User: A phenylalanine sits in a loop among the helices of this site, on a YkgJ family cysteine cluster protein from Geobacteraceae. What can a 78-residue minibinder do with the surface around it?

The target, possibly one domain of the protein: MNDQNVWHAAVAAITGQYHRLPQPVRAMLREKGGAICSAKEELHRLAHEMGSSVICASCGGECCLRGKYHFTVADLLIYRSTNAELFEPRFGRDFCPYLGDAGCLMQPSLRPFNCITFNCERVEGLWEPERIEEFYRRERELRRLYNELEVALGSQVRQGLLMGQSD

The starting binder: MSAAEFERDFYEEIRSLRRELFELVREVSERTGNDEIVMAIFAAFADYLQDADQAETAEEREEVLERFQRELLEILRQ

Structure prediction before any mutation:
Amino acid sequence: MNDQNVWHAAVAAITGQYHRLPQPVRAMLREKGGAICSAKEELHRLAHEMGSSVICASCGGECCLRGKYHFTVADLLIYRSTNAELFEPRFGRDFCPYLGDAGCLMQPSLRPFNCITFNCERVEGLWEPERIEEFYRRERELRRLYNELEVALGSQVRQGLLMGQSD
Amino acid sequence: MSAAEFERDFYEEIRSLRRELFELVREVSERTGNDEIVMAIFAAFADYLQDADQAETAEEREEVLERFQRELLEILRQ
């Protein structure tokens, strides 16, 4: 089964599971999903304030080359709980399927953990030490929030969406 | 070691490991095209971060790192 078929099957299955969740669980997911989105926006804001957008624009997103498996079950559940519109990946290219013509198809608050937390040396080399420490302190908080989802929903939410059930 | 030094050492370790892992993943992807190895590397790193967050002493953190390094070697042996 090719990546596009795997994606659509996984999205359908997880969306169905989401709608079968009891309402208290969906409310919890909405609350924790919102907290995760806010934490990601803060990480993005810090990186942006320190110049990451300018540097990343000039390099063309080289670090995004292997992002295919970074989008997890948890990330899809966050999309569903926040009612964000899900994008359509562009499979079959030599770079990240989530990269569109104008940059990442995902807004910063909805990007996978590995995508929002990674800063290449070119970017981080310009940061002040105190800002680097603040970034990683906030990243640890984001890890805590993801762990809360895993505790509540099971370890399978960490799995990449394209891995399916067999991998 | 002070609590502040313990946390700073942890952040510096994560910073260094993450950069090295992204470069390793690029090399593995270019050489092999094996996406399963790439995912296994990132899954192992995620486990390392979770275990290291729970470590209360420098000795515990070092054991977590050594376990991660052994797991990484097993993944790369495939």

Model: That residue is the target's F118, and the binder lays two helices across the site. All structures and binding effects here are computed, not measured. Mutations are always in the binder, and each design is compared with the current lead, initially the starting binder.

User: What does R26N/F42S do?

Model: In helix 1, R26 forms a salt bridge with target E62, while in helix 2, F42 rests against target H70. The pair is predicted to diminish binding sharply. N26 only grazes target R66, and S42 finds no lasting partner. Either the lost charge pair or the lost ring could be responsible.

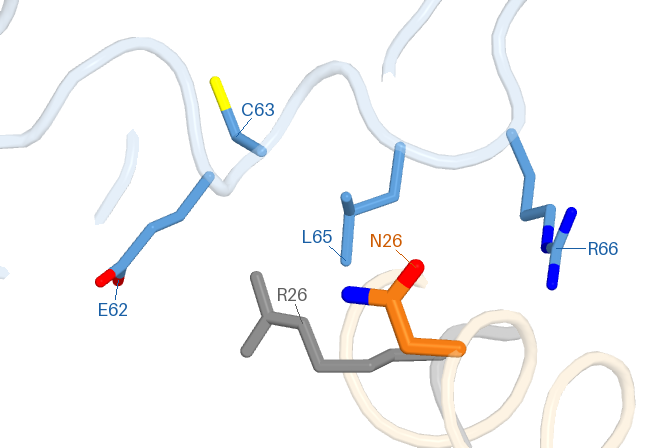
R26N near target E62 and R66, with the old side chain gray, the new one orange and target residues blue. Throughout, dashed lines are the polar contacts of just the one model drawn; the text goes by what most predictions agree on, which may be fewer bonds.

User: R19, in helix 1, lies against target E121 and pairs with E124. What about R19W?

Model: Predicted affinity rises, making this the current lead. W19 spreads over target F118, C120, E121 and E124 and hydrogen-bonds to the N119 backbone. Covering this loop with a broad ring apparently outweighs losing the salt bridges of both R19 and binder R8.

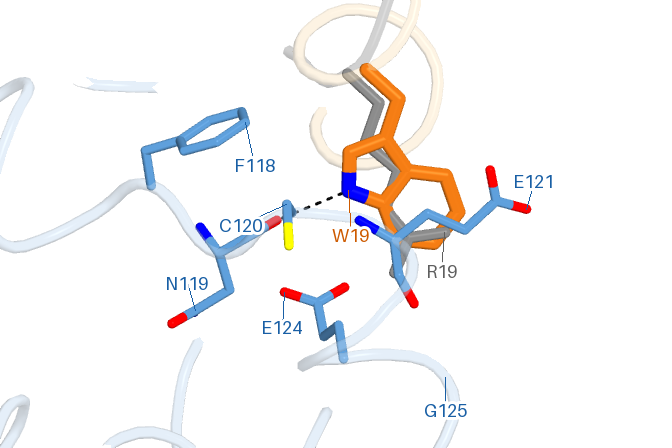
R19W with target F118, N119, C120, E121 and E124.

User: And R18M/S29E/L49K?

Model: In helix 1, R18 touches target T117 and F118 and pairs with E139, and S29 hydrogen-bonds to target R66. L49, in helix 2, leans on target F113 and R143. This design is far less likely to bind, by the model, and has no reliable pose. Removing the charge beside E139 or adding one beside R143 might be the cause.

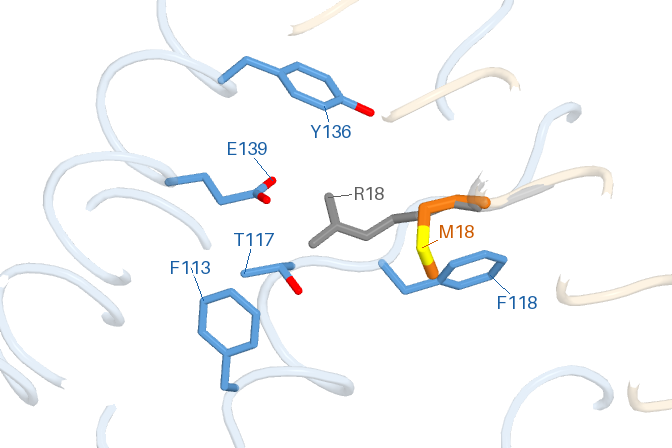
R18M, overlaid on the earlier pose, with target T117, F118 and E139.

User: Y11, in helix 1, sits on target I132, E133 and Y136. How does Y11R fare?

Model: It is expected to be a much weaker binder, and the model cannot place it with confidence. Arginine could in principle pair with E133, but this patch probably needs a more hydrophobic side chain.

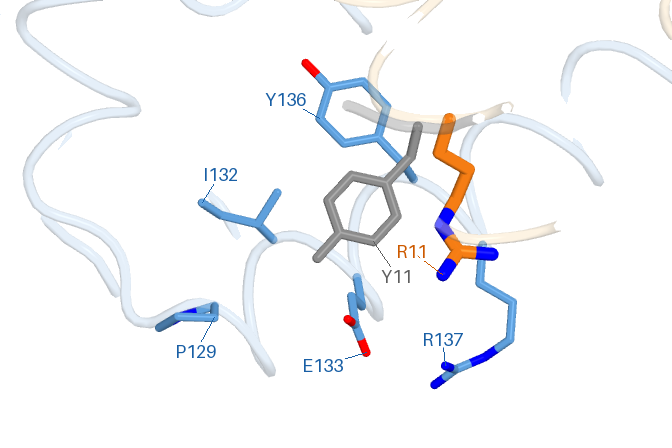
Y11R with target I132, E133 and Y136.

User: What if F42Y adds a hydroxyl to the ring facing target H70?

Model: Predicted affinity holds about level, so the current lead stays. Y42 keeps the H70 contact, although binder D35 loses its salt bridge to target K68. Either ring seems adequate.

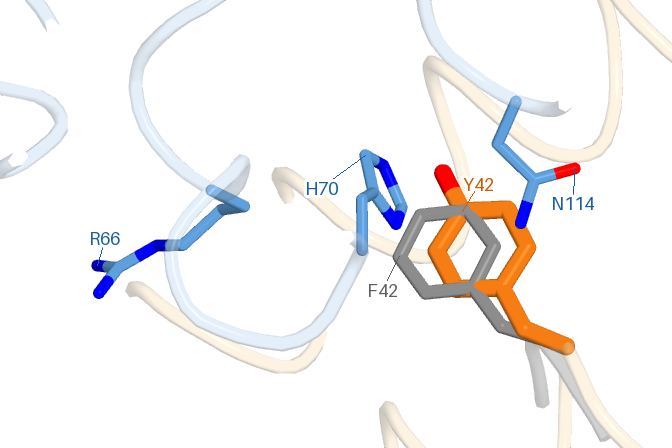
F42Y with target R66, H70 and N114.

User: What happens with D53E?

Model: D53, in helix 2, pairs with target R140 and R143 and also makes a backbone hydrogen bond with R140. The mutation is predicted to diminish binding greatly. E53 keeps both salt bridges, but the hydrogen bond goes, as do the contacts of binder F10 with target R140 and binder Q50 with target N147. The extra methylene probably disturbs a close fit.

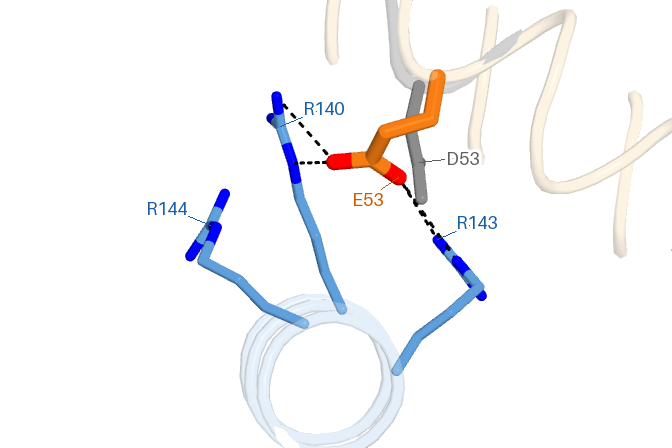
D53E with target R140, R143 and R144.

User: R18 pairs with target E139 but lies near R143, and S29 touches target R66. What about R18K/S29E?

Model: Predicted affinity rises steeply, and this becomes the current lead. K18 keeps target F118 and E139, hydrogen-bonds to Y136 and the T117 backbone, and no longer sits close to R143. E29 pairs with target R66 and hydrogen-bonds to Y69. Both plausibly improve the charge match, though this design alone cannot divide the credit.

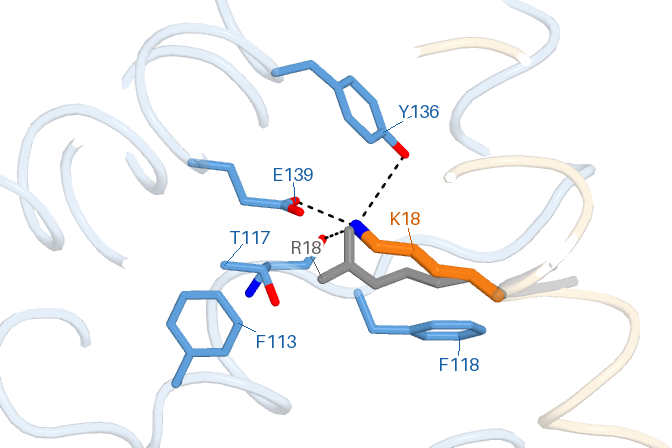
R18K with target T117, F118, Y136 and E139.

User: D35, in helix 2, pairs with target K68, hydrogen-bonds to Y69 and touches M163. Does D35E matter?

Model: The model sees little difference in binding, and D35 stays. E35 retains the salt bridge and still leans on Y69, but loses the hydrogen bond and M163. This spot seems to accept either acid.

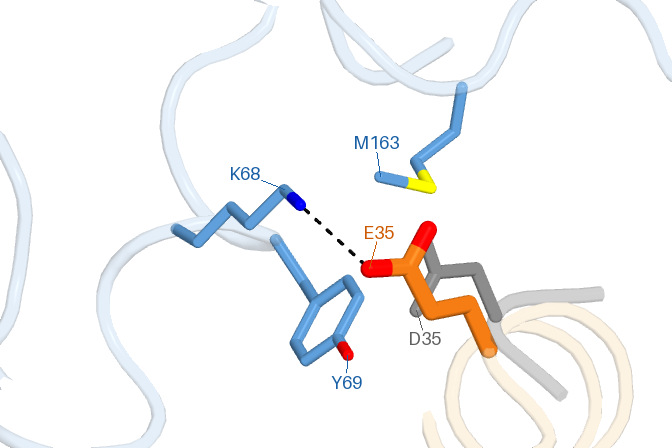
D35E with target K68, Y69 and M163.

User: How about R15Q?

Model: R15, in helix 1, pairs with target E124 and stretches over I132 and Y136. The glutamine version is much less likely to bind, by the model, and yields no dependable pose. It lacks arginine's charge and reach, and both may matter.

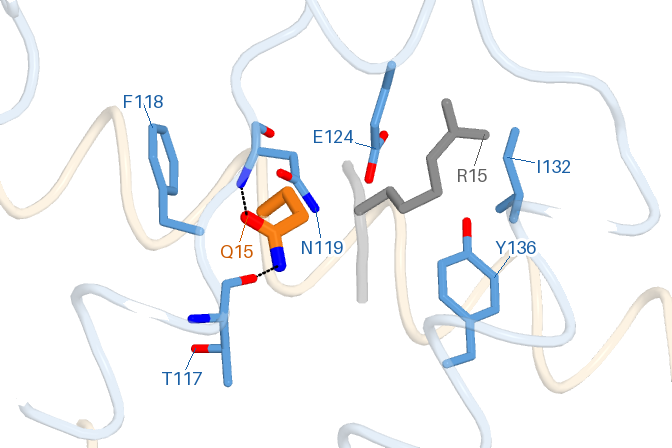
R15Q with target E124, I132 and Y136.

User: V38, in helix 2, touches target Y69. What does V38F do?

Model: Predicted affinity falls a long way. F38 lies on target H70 and N114 instead, and contacts change far away: binder R15 loses target E124, and binder K18 loses T117 while picking up E124. The bulky ring probably shifts the whole binder.

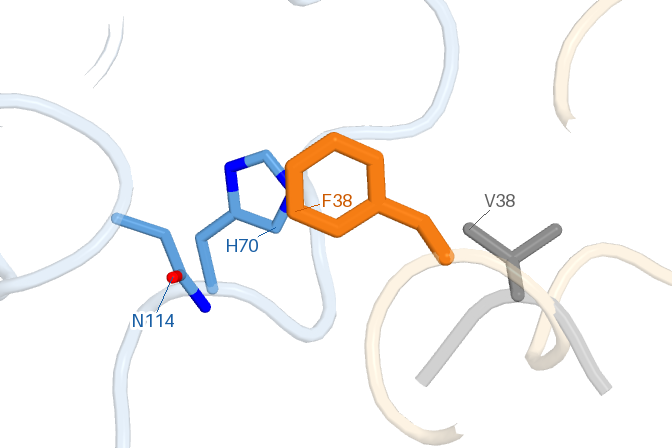
V38F, with the old binder overlaid on the new pose, beside target H70 and N114.

User: K18 touches target T117, F118, Y136 and E139. What if K18R reverses that mutation alone?

Model: The result is expected to be a weaker binder. R18 still pairs with E139, but loses the Y136 hydrogen bond and again approaches target R143. Lysine's compact tip seems to fit better, which suggests it contributed to the earlier gain.

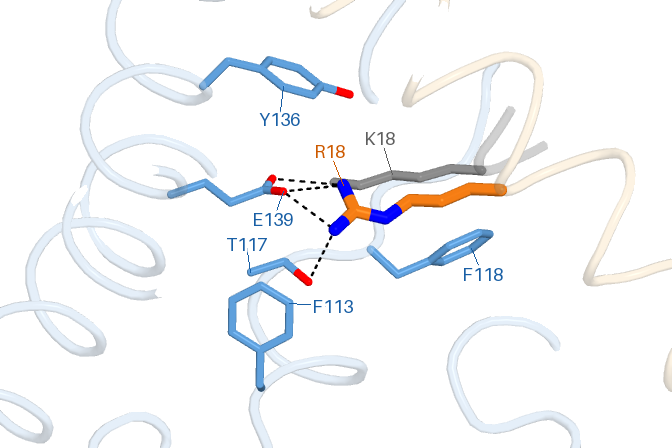
K18R with target T117, F118, Y136 and E139.

User: And W19I/D35L/D53Q?

Model: W19 covers the target's F118 loop, D35 pairs with target K68, and D53 with target R140 and R143. Together the mutations are predicted to diminish binding severely, with no trustworthy pose. A large ring and two acids vanish at once, so none can be singled out.

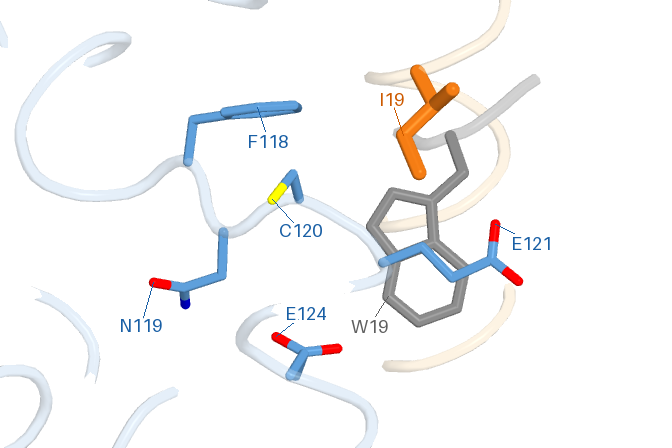
W19I with target F118, C120, E121 and E124.

User: What about Y11I/M39Y/F42Y?

Model: Y11 rests on target E133 and Y136. In helix 2, M39 contacts target Y69 and M163, and F42 contacts Y69 and H70. The combination is predicted to boost binding and becomes the current lead. I11 and Y42 keep their predecessors' partners, while Y39 also reaches target G160. That wider coverage may help, but neither M39Y nor Y11I is tested alone. Position 11 evidently needs no ring.

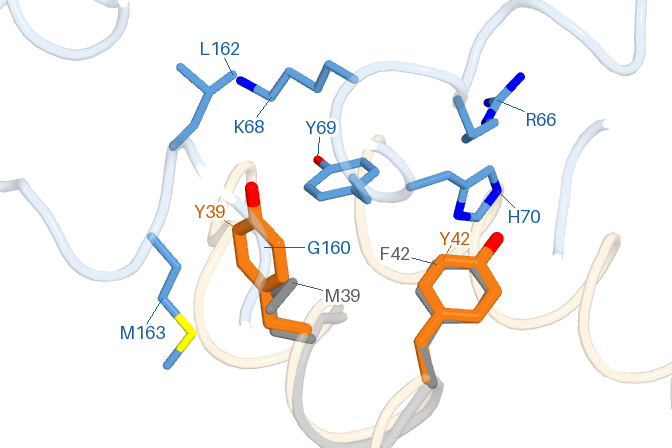
M39Y and F42Y with target Y69, H70, G160 and M163.

User: E7, in helix 1, pairs with target R140. What does E7T do?

Model: Predicted affinity barely moves, and the current lead keeps E7. T7 has no consistent partner, so this salt bridge seems dispensable, perhaps because binder D53 also engages R140.

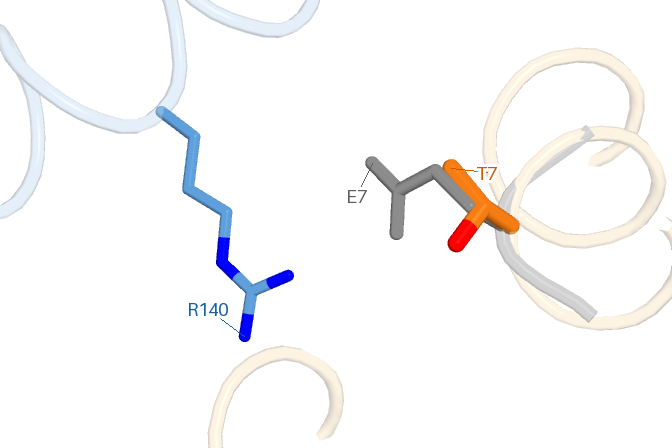
E7T with target R140.

User: D35 still touches target K68 and Y69, and now lies near target D3. How does D35E fare here?

Model: It is about as likely to bind, by the model, so D35 remains. E35 keeps the K68 salt bridge and stays near D3, while the Y69 hydrogen bond and binder Y39's contact with target G160 disappear. Length again seems unimportant.

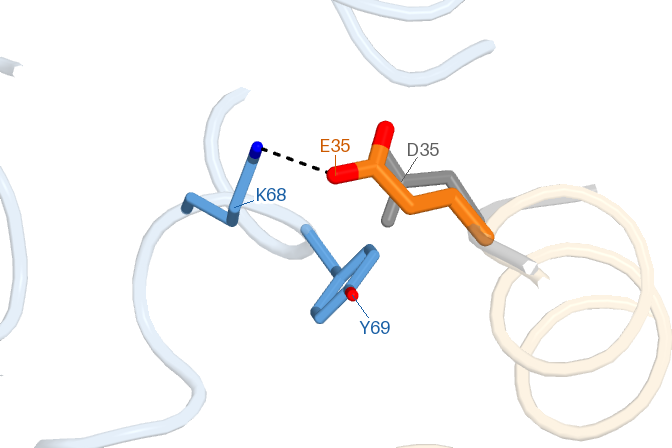
D35E with target K68 and Y69.

User: What about K18N/D47Y/Q50E?

Model: K18 pairs with target E139 amid its hydrogen bonds. In helix 2, D47 pairs with target R158, and Q50 hydrogen-bonds to target N147. Predicted affinity falls. N18 keeps only target F118, Y47 lies against R158, and E50 takes over the R158 salt bridge but sits near target E150. Losing lysine's polar contacts is a plausible cause, though not an isolated one.

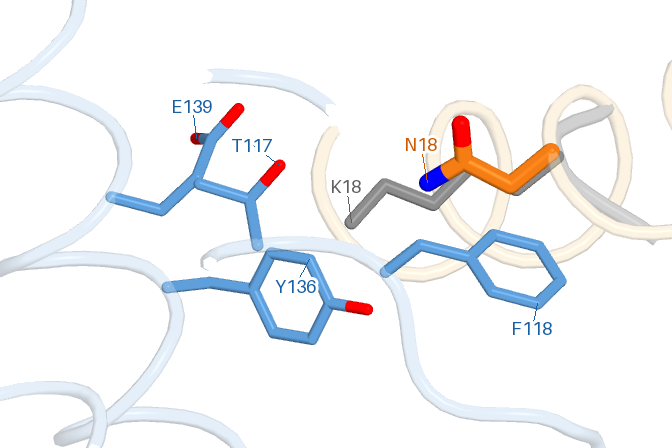
K18N with target T117, F118, Y136 and E139.

User: And R26L/E29D/D53K?

Model: R26 lies against target R66 despite their like charges, E29 engages target R66 and Y69, and D53 pairs with target R140 and R143. This is expected to be a far weaker binder. L26 and D29 keep their partners, but K53 merely brushes target N147, and binder K18 loses target E139. Reversing the charge beside two arginines is the likeliest culprit, although the other mutations may contribute.

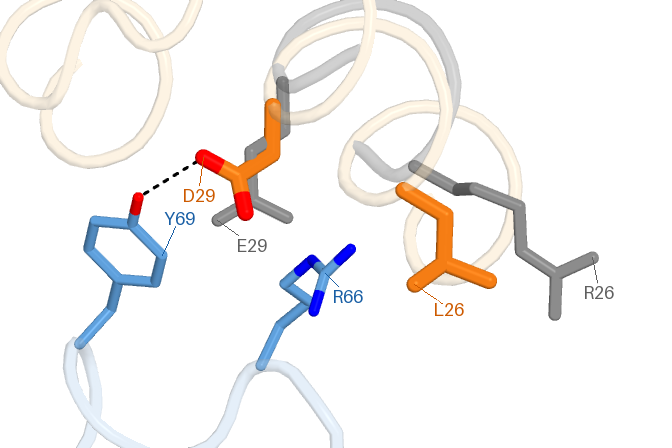
E29D and R26L with target R66 and Y69.

User: R15 pairs with target E124, and L49 rests on target R143. What does R15E/L49Y do?

Model: It is predicted to diminish binding. E15 keeps target Y136 but faces E124 with a like charge. Y49 spreads over target F113, E139, R140 and R143, while binder D53 loses its R143 salt bridge and backbone hydrogen bond. Repulsion or crowding could be responsible. The contacts do not explain why the drop is smaller than with R15Q.

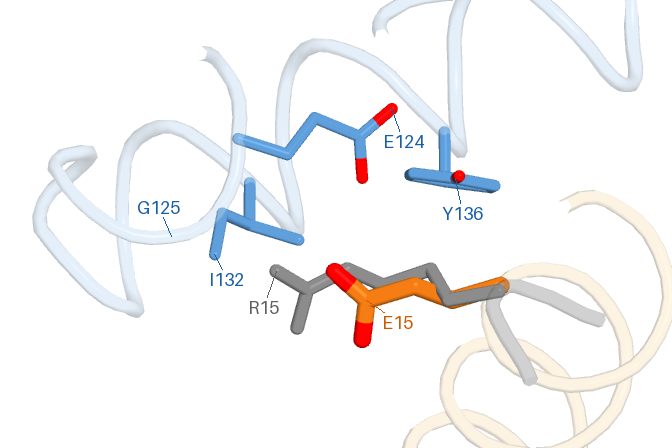
R15E with target E124, I132 and Y136.

User: Which design is best overall, and what does this target want?

Model: The best carries Y11I/R18K/W19 in helix 1 together with S29E/M39Y/F42Y, the tryptophan coming from R19W. It has a confidently modelled interface and is expected to bind far more strongly than the start.

Its sequence: MSAAEFERDFIEEIRSLKWELFELVREVEERTGNDEIVYAIYAAFADYLQDADQAETAEEREEVLERFQRELLEILRQ

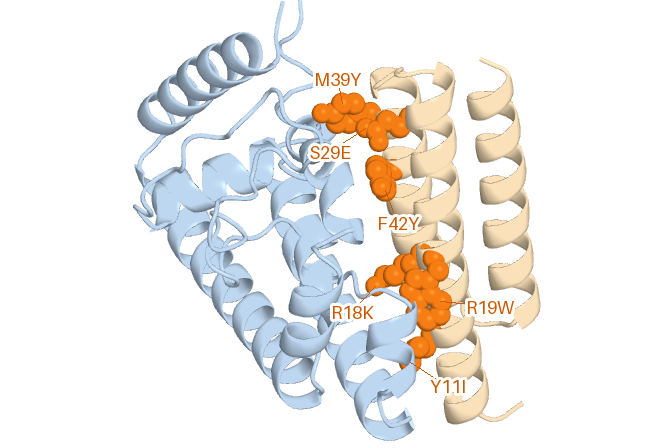
The final complex, with the target pale blue, the binder pale orange and side chains that differ from the start as orange spheres.

Along binder helix 1, the predictions favor tryptophan at 19 over the target's F118 loop, lysine at 18 between target Y136 and E139, arginine at 15 facing target E124, and a hydrophobic residue at 11. Glutamate at 29 suits target R66, though its support comes from a combined design.

Along helix 2, they favor aspartate at 53 for target R140 and R143, a small side chain at 38, and rings at 39 and 42 around target Y69 and H70, with less certainty about the rings. Either acid serves at 35, and the charge at 7 appears optional.

The predictions argue against arginine at 11, glutamine at 15, phenylalanine at 38, and lengthening or reversing the acid at 53. At 18 and 53, even a replacement with the same charge lowers predicted affinity, so shape needs as much care as charge.